The target is a bacterial thioredoxin family protein.

Target sequence: MLKEINEACLDGFLVHPVAVLIFSSPWCTSCKKLATSLEGLCRRLESRVAFGMCDISANPSIPSKMQVFSVPALIVFKEGREVRRLQGQASEAEISKALEVYL

Starting antibody Fv, numbered sequentially along each chain (H: heavy, L: light; target residues have no prefix): VH: QVQLVQSGAEVKKPGASVKVSCKASGYTFTDFYIHWVRQAPGQGLEWMGWIDPEDGETNYAQKFQGRVTMTRDTSISTAYMELSRLRSDDTAVYYCARSIKIRYGGKYFVFRYWGQGTLVTVSS VL: DIQMTQSPSSLSASVGDRVTITCRASQSITNYLNWYQQKPGKAPKLLIYAADSLRSGVPSRFSGSGSGTDFTLTISSLQPEDFATYYCQQGGSDYVTFGQGTKVEIK

Every structure, and every gain, loss or lack of change in affinity described here, is computed rather than measured.

## Mutant 1: H:R98E and H:G106P

In CDR-H3 of the starting design, H:R98 forms a salt bridge with E79, and H:G106 grazes D11. With both substituted, predicted affinity falls sharply, and the starting design remains the current lead. The complex cannot be placed reliably. Charge reversal beside E79 and a proline in a flexible loop position could each be responsible.

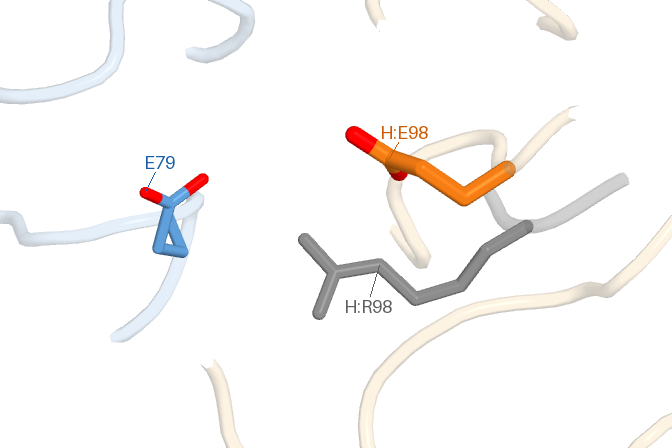
H:R98E beside E79, with the old side chain in gray, the new one in orange and target residues in blue. Dashes in these pictures mark polar contacts in a single prediction; only those that persist from model to model count as bonds in the text.

## Mutant 2: H:K101P

H:K101, in CDR-H3, makes only marginal contact with G80 and R81. Proline here is predicted to be strongly deleterious and is discarded. No dependable binding mode emerges. Since the lysine touches so little, the likelier cause is proline's constraint on the loop backbone.

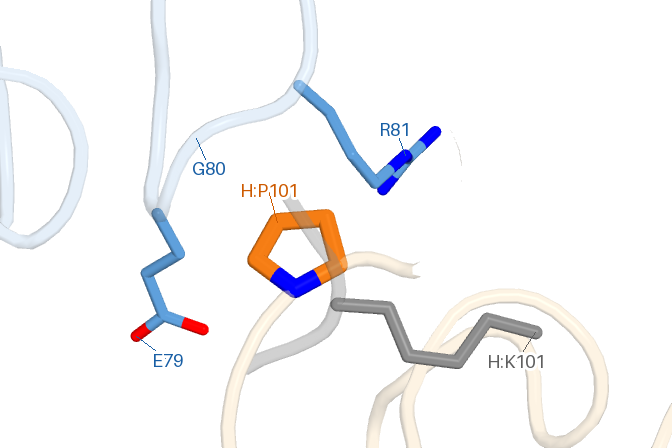
H:K101P with E79, G80 and R81.

## Mutant 3: H:D31Q and H:I100K

H:D31 in CDR-H1 lies against R81 and forms a salt bridge with it, while H:I100 in CDR-H3 rests on V15 and E79. Predicted affinity falls steeply, leaving the current lead unchanged. The modelled placement is again uncertain. Losing an ion pair and putting a charge against nonpolar V15 are both plausible costs.

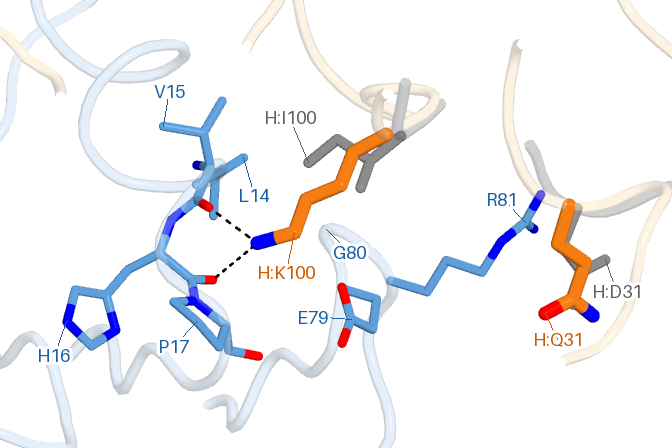
H:D31Q and H:I100K near V15, E79 and R81.

## Mutant 4: L:Y49P

The framework residue L:Y49 covers V15 and H16 and hydrogen-bonds to H16. Its replacement is predicted to be deleterious and is not kept. Proline makes no persistent contact. H:I102 also loses V15, and hydrogen bonds from H:K107 to D11 and from L:Y32 to A8 disappear, suggesting that the tyrosine helps seat the neighboring loops.

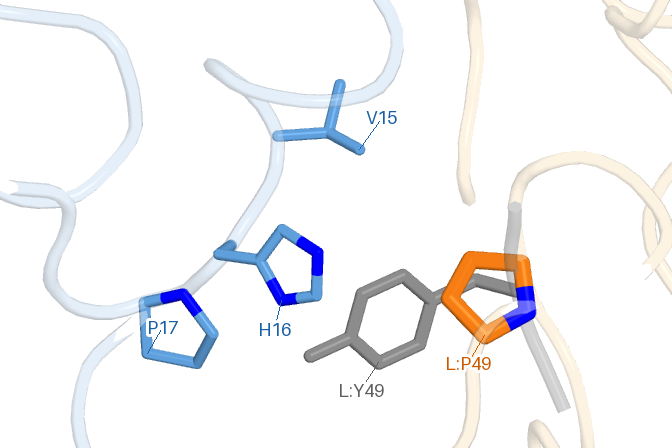
L:Y49P with V15, H16 and P17.

## Mutant 5: L:Y32S

L:Y32 in CDR-L1 leans on D11 and G12 and hydrogen-bonds to the A8 backbone. With serine, predicted affinity rises, and this mutant becomes the current lead.

The serine has no lasting target contact, so the benefit appears indirect. The backbones of H:Y104 and H:G106 gain hydrogen bonds to K65 and D11, respectively, and L:A50 meets G12, although H:K107 loses its bond to D11. Removing the ring may let the loops settle better against the target.

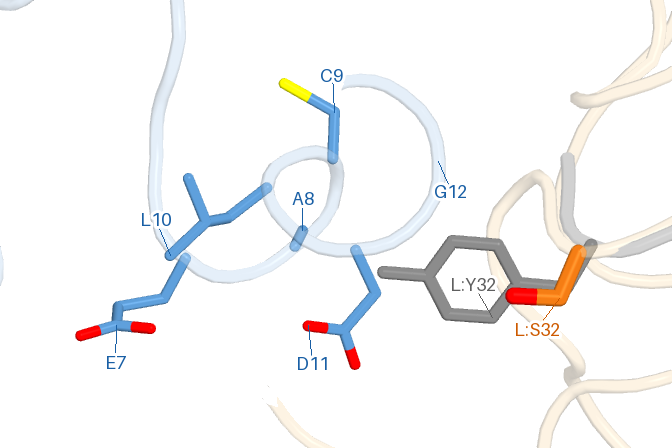
L:Y32S near A8, D11 and G12.

## Mutant 6: H:I102L and L:S32K

H:I102 in CDR-H3 sits against the helical residues D11, L14 and V15, whereas L:S32 has no steady partner. The pair is predicted to be beneficial, and both substitutions enter the current lead.

Leucine keeps the isoleucine's contacts, and lysine reaches D11 to form a salt bridge. Elsewhere, H:K101 is no longer close to the like-charged R81, and H:R103 loses a backbone hydrogen bond to G80. The new ion pair is an appealing explanation, but neither substitution is tested alone.

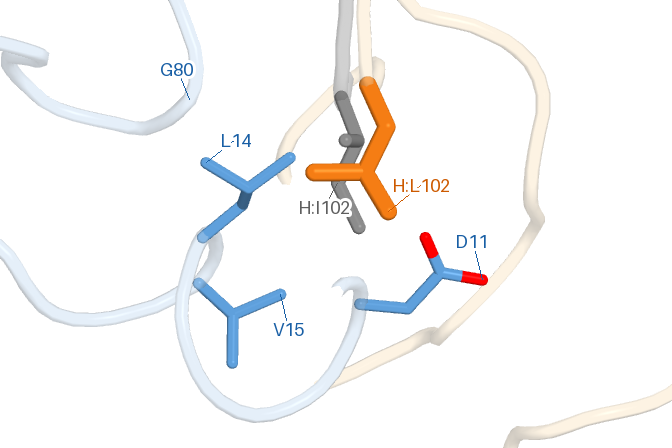
H:I102L with D11, L14, V15 and G80.

## Mutant 7: H:L102Y and H:G106H

H:L102 contacts D11, L14 and V15, and H:G106 just brushes D11. Predicted affinity falls, so neither substitution is retained. Histidine lies against D11 and hydrogen-bonds to E7, D11 and K65, but tyrosine keeps only L14. H:Y104 loses its hydrogen bond to E82, and H:R103 approaches the like-charged R81. The added polar contacts may not offset a poorer fit against the helix.

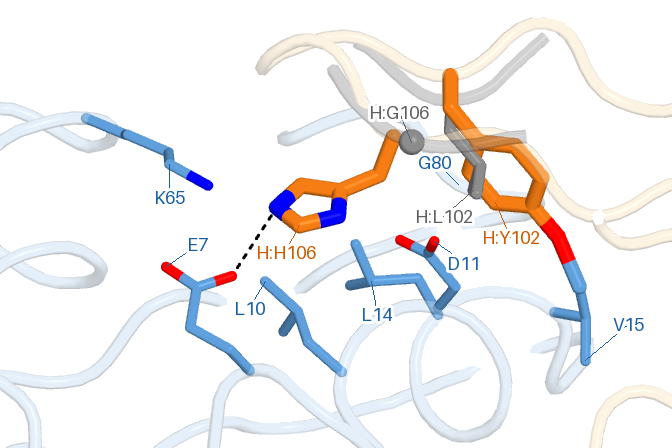
H:L102Y and H:G106H among E7, D11, L14, V15 and K65.

## Mutant 8: H:R98Q and H:G106T

These substitutions replace the salt-bridge partner of E79 and the glycine at the edge of D11. Together they are predicted to be deleterious, and the current lead stands. Threonine and the H:K107 backbone gain hydrogen bonds to D11, but glutamine finds no stable partner. H:R112 also leaves P17, and H:K101 nears R81. The lost salt bridge probably contributes, since a neutral amide cannot complement the charge of E79.

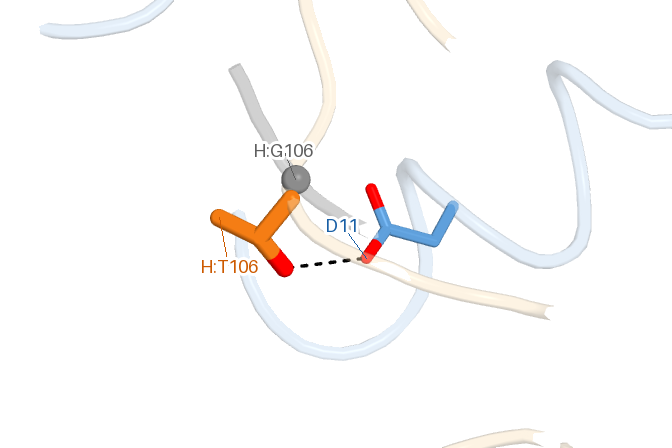
H:G106T beside D11.

## Mutant 9: H:R98F and H:R112N

H:R98 pairs with E79, while H:R112, also in CDR-H3, hydrogen-bonds to the V15 backbone and rests on P17. Predicted affinity falls by a wide margin, and the mutant is dropped. Neither new residue stays in contact with the target, and H:F32 loses E79. Although H:R103 regains its backbone bond to G80, releasing both E79 and P17 likely costs more.

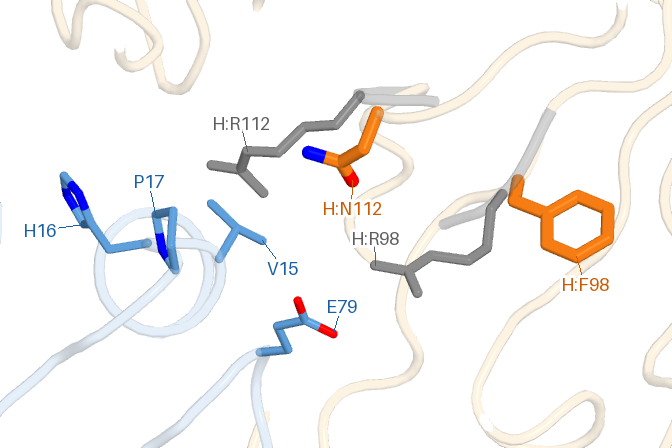
H:R98F and H:R112N with V15, H16, P17 and E79.

## Mutant 10: H:L102D and H:R112D

Aspartates replace the leucine on D11, L14 and V15 and the arginine on V15 and P17. The combination is predicted to be highly deleterious and is not adopted. H:D102 sits near the like-charged D11, H:D112 makes no sustained contact, and H:R103 moves toward R81. Repulsion and lost nonpolar packing probably compound each other.

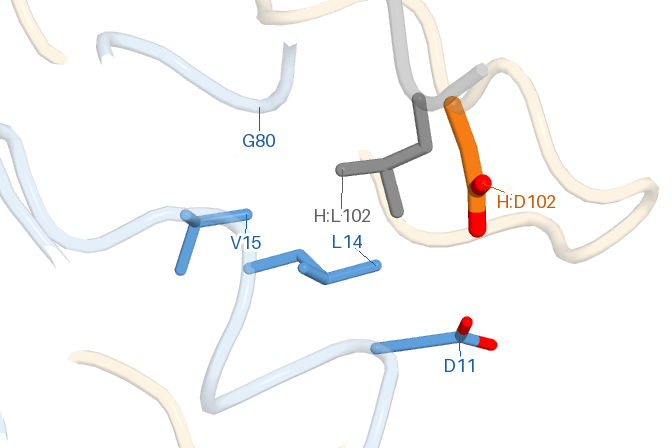
H:L102D with D11, L14, V15 and G80.

## Mutant 11: H:R112F and L:N31D

H:R112 engages P17 and the V15 backbone, and L:N31 in CDR-L1 skims A8, C9 and G12. Predicted affinity rises, making this double mutant the current lead.

Phenylalanine gives up the hydrogen bond but stays on P17, and aromatic rings generally pair well with proline. L:D31 remains peripheral, now also grazing K3. L:S53 gains a hydrogen bond to H16, while H:Y104 loses its bond to E82 and H:R103 nears R81. The P17 packing may help, but the two substitutions' contributions cannot be separated.

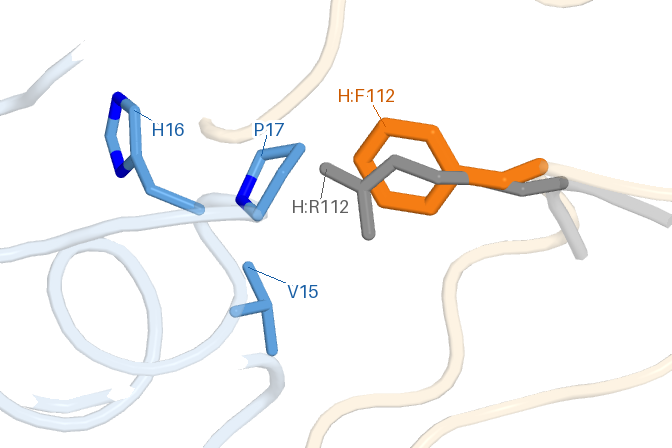
H:R112F with V15, H16 and P17.

## Mutant 12: H:Y108V

H:Y108 in CDR-H3 spans D11, G12 and V15. Valine is predicted to be deleterious, so tyrosine stays. The smaller side chain keeps D11 and V15 but misses G12. The loss comes despite restored hydrogen bonds to G80, E82 and D11 and relief of the H:R103 approach to R81. A broad ring probably suits the flat helix surface that G12 exposes.

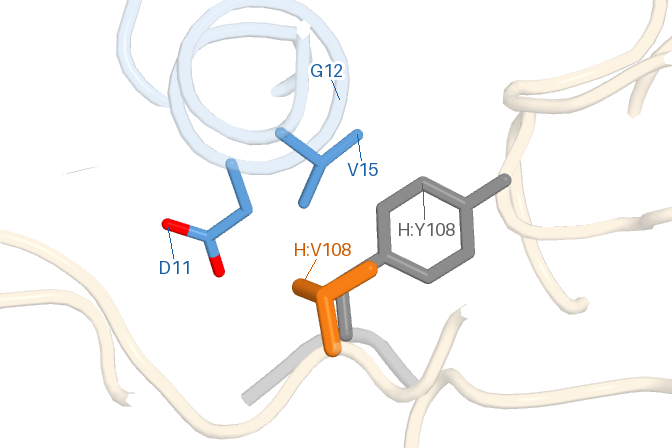
H:Y108V with D11, G12 and V15.

## Mutant 13: H:L102Y and H:G106W

In the current lead, H:L102 touches D11 and L14, and H:G106 is only marginally in contact with D11. Predicted affinity falls substantially, and both substitutions are rejected. Tryptophan settles on L10, D11 and K65, but tyrosine holds no steady contact. H:Y104 loses F77, and L:S53 loses its bond to H16. As in mutant 7, the combined bulk may displace the loop.

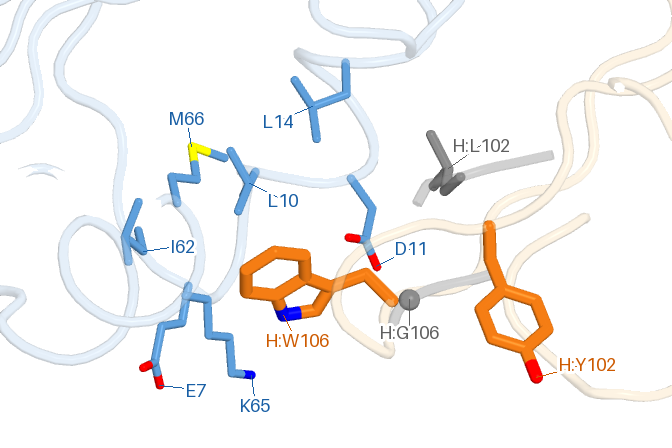
H:L102Y and H:G106W near L10, D11, L14 and K65.

## Mutant 14: H:R98H and L:S56T

H:R98 forms the E79 salt bridge, and L:S56 in CDR-L2 lightly touches S47. This mutant is predicted to be deleterious and does not replace the current lead. Threonine stays as peripheral as serine, whereas histidine, shorter than arginine and mostly uncharged, loses E79. That loss is the likelier cause, apparently outweighing hydrogen bonds gained by H:Y104 to E82 and H:G106 to D11.

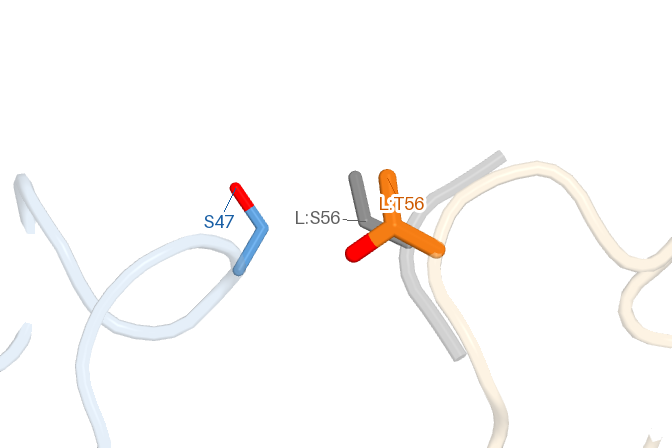
L:S56T beside S47.

## Mutant 15: L:Y49N

L:Y49 lies over V15 and H16, with a hydrogen bond to H16. With asparagine, predicted affinity falls, and tyrosine is kept. The amide only skims G12 and V15, and L:S53 also releases H16, although CDR-H3 gains hydrogen bonds to D11, K65 and E82. Like proline, asparagine seems too small to supply the ring's packing and reach.

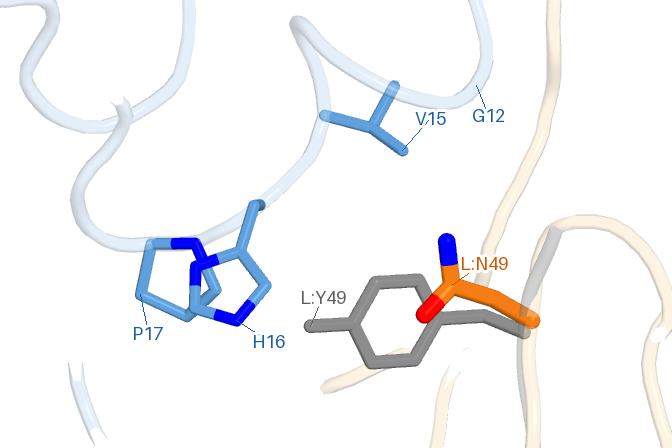
L:Y49N with G12, V15, H16 and P17.

## Final design and target preferences

The best design overall is mutant 11, which differs from the start by H:I102L, H:R112F, L:N31D and L:Y32K. Its predicted affinity is far higher than the starting design's, and its interface is modelled with confidence.

Final sequence: VH: QVQLVQSGAEVKKPGASVKVSCKASGYTFTDFYIHWVRQAPGQGLEWMGWIDPEDGETNYAQKFQGRVTMTRDTSISTAYMELSRLRSDDTAVYYCARSIKLRYGGKYFVFFYWGQGTLVTVSS VL: DIQMTQSPSSLSASVGDRVTITCRASQSITDKLNWYQQKPGKAPKLLIYAADSLRSGVPSRFSGSGSGTDFTLTISSLQPEDFATYYCQQGGSDYVTFGQGTKVEIK

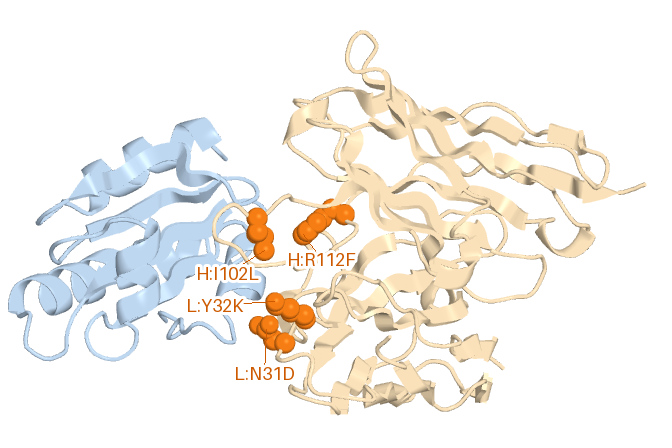
The whole final complex, with the target in pale blue, the binder in pale orange and side chains that differ from the start as orange spheres.

The predictions favor nonpolar cover for the target's D11 to P17 stretch. Single substitutions support large aromatics at H:108, over G12 and V15, and at L:49, where tyrosine also hydrogen-bonds to H16. Paired substitutions suggest a medium aliphatic residue at H:102 against L14 and a side chain at H:112 that reaches P17, such as phenylalanine. H:I100 and H:V110 cover V15, and H:Y104, never varied, rests on K65, M66 and F77.

Around this core, the predictions favor complementary charges: H:R98 for E79, H:D31 for R81 and L:K32 for D11. Every mutant lacking H:R98 fares worse, though each carries another substitution.

They disfavor proline at H:101, small residues at L:49 or H:108, and tyrosine at L:32. With less certainty, they also argue against lysine at H:100, aspartate or tyrosine at H:102, short polar residues at H:112 and replacing H:G106. Extra hydrogen bonds repeatedly fail to make up for lost packing or a lost salt bridge.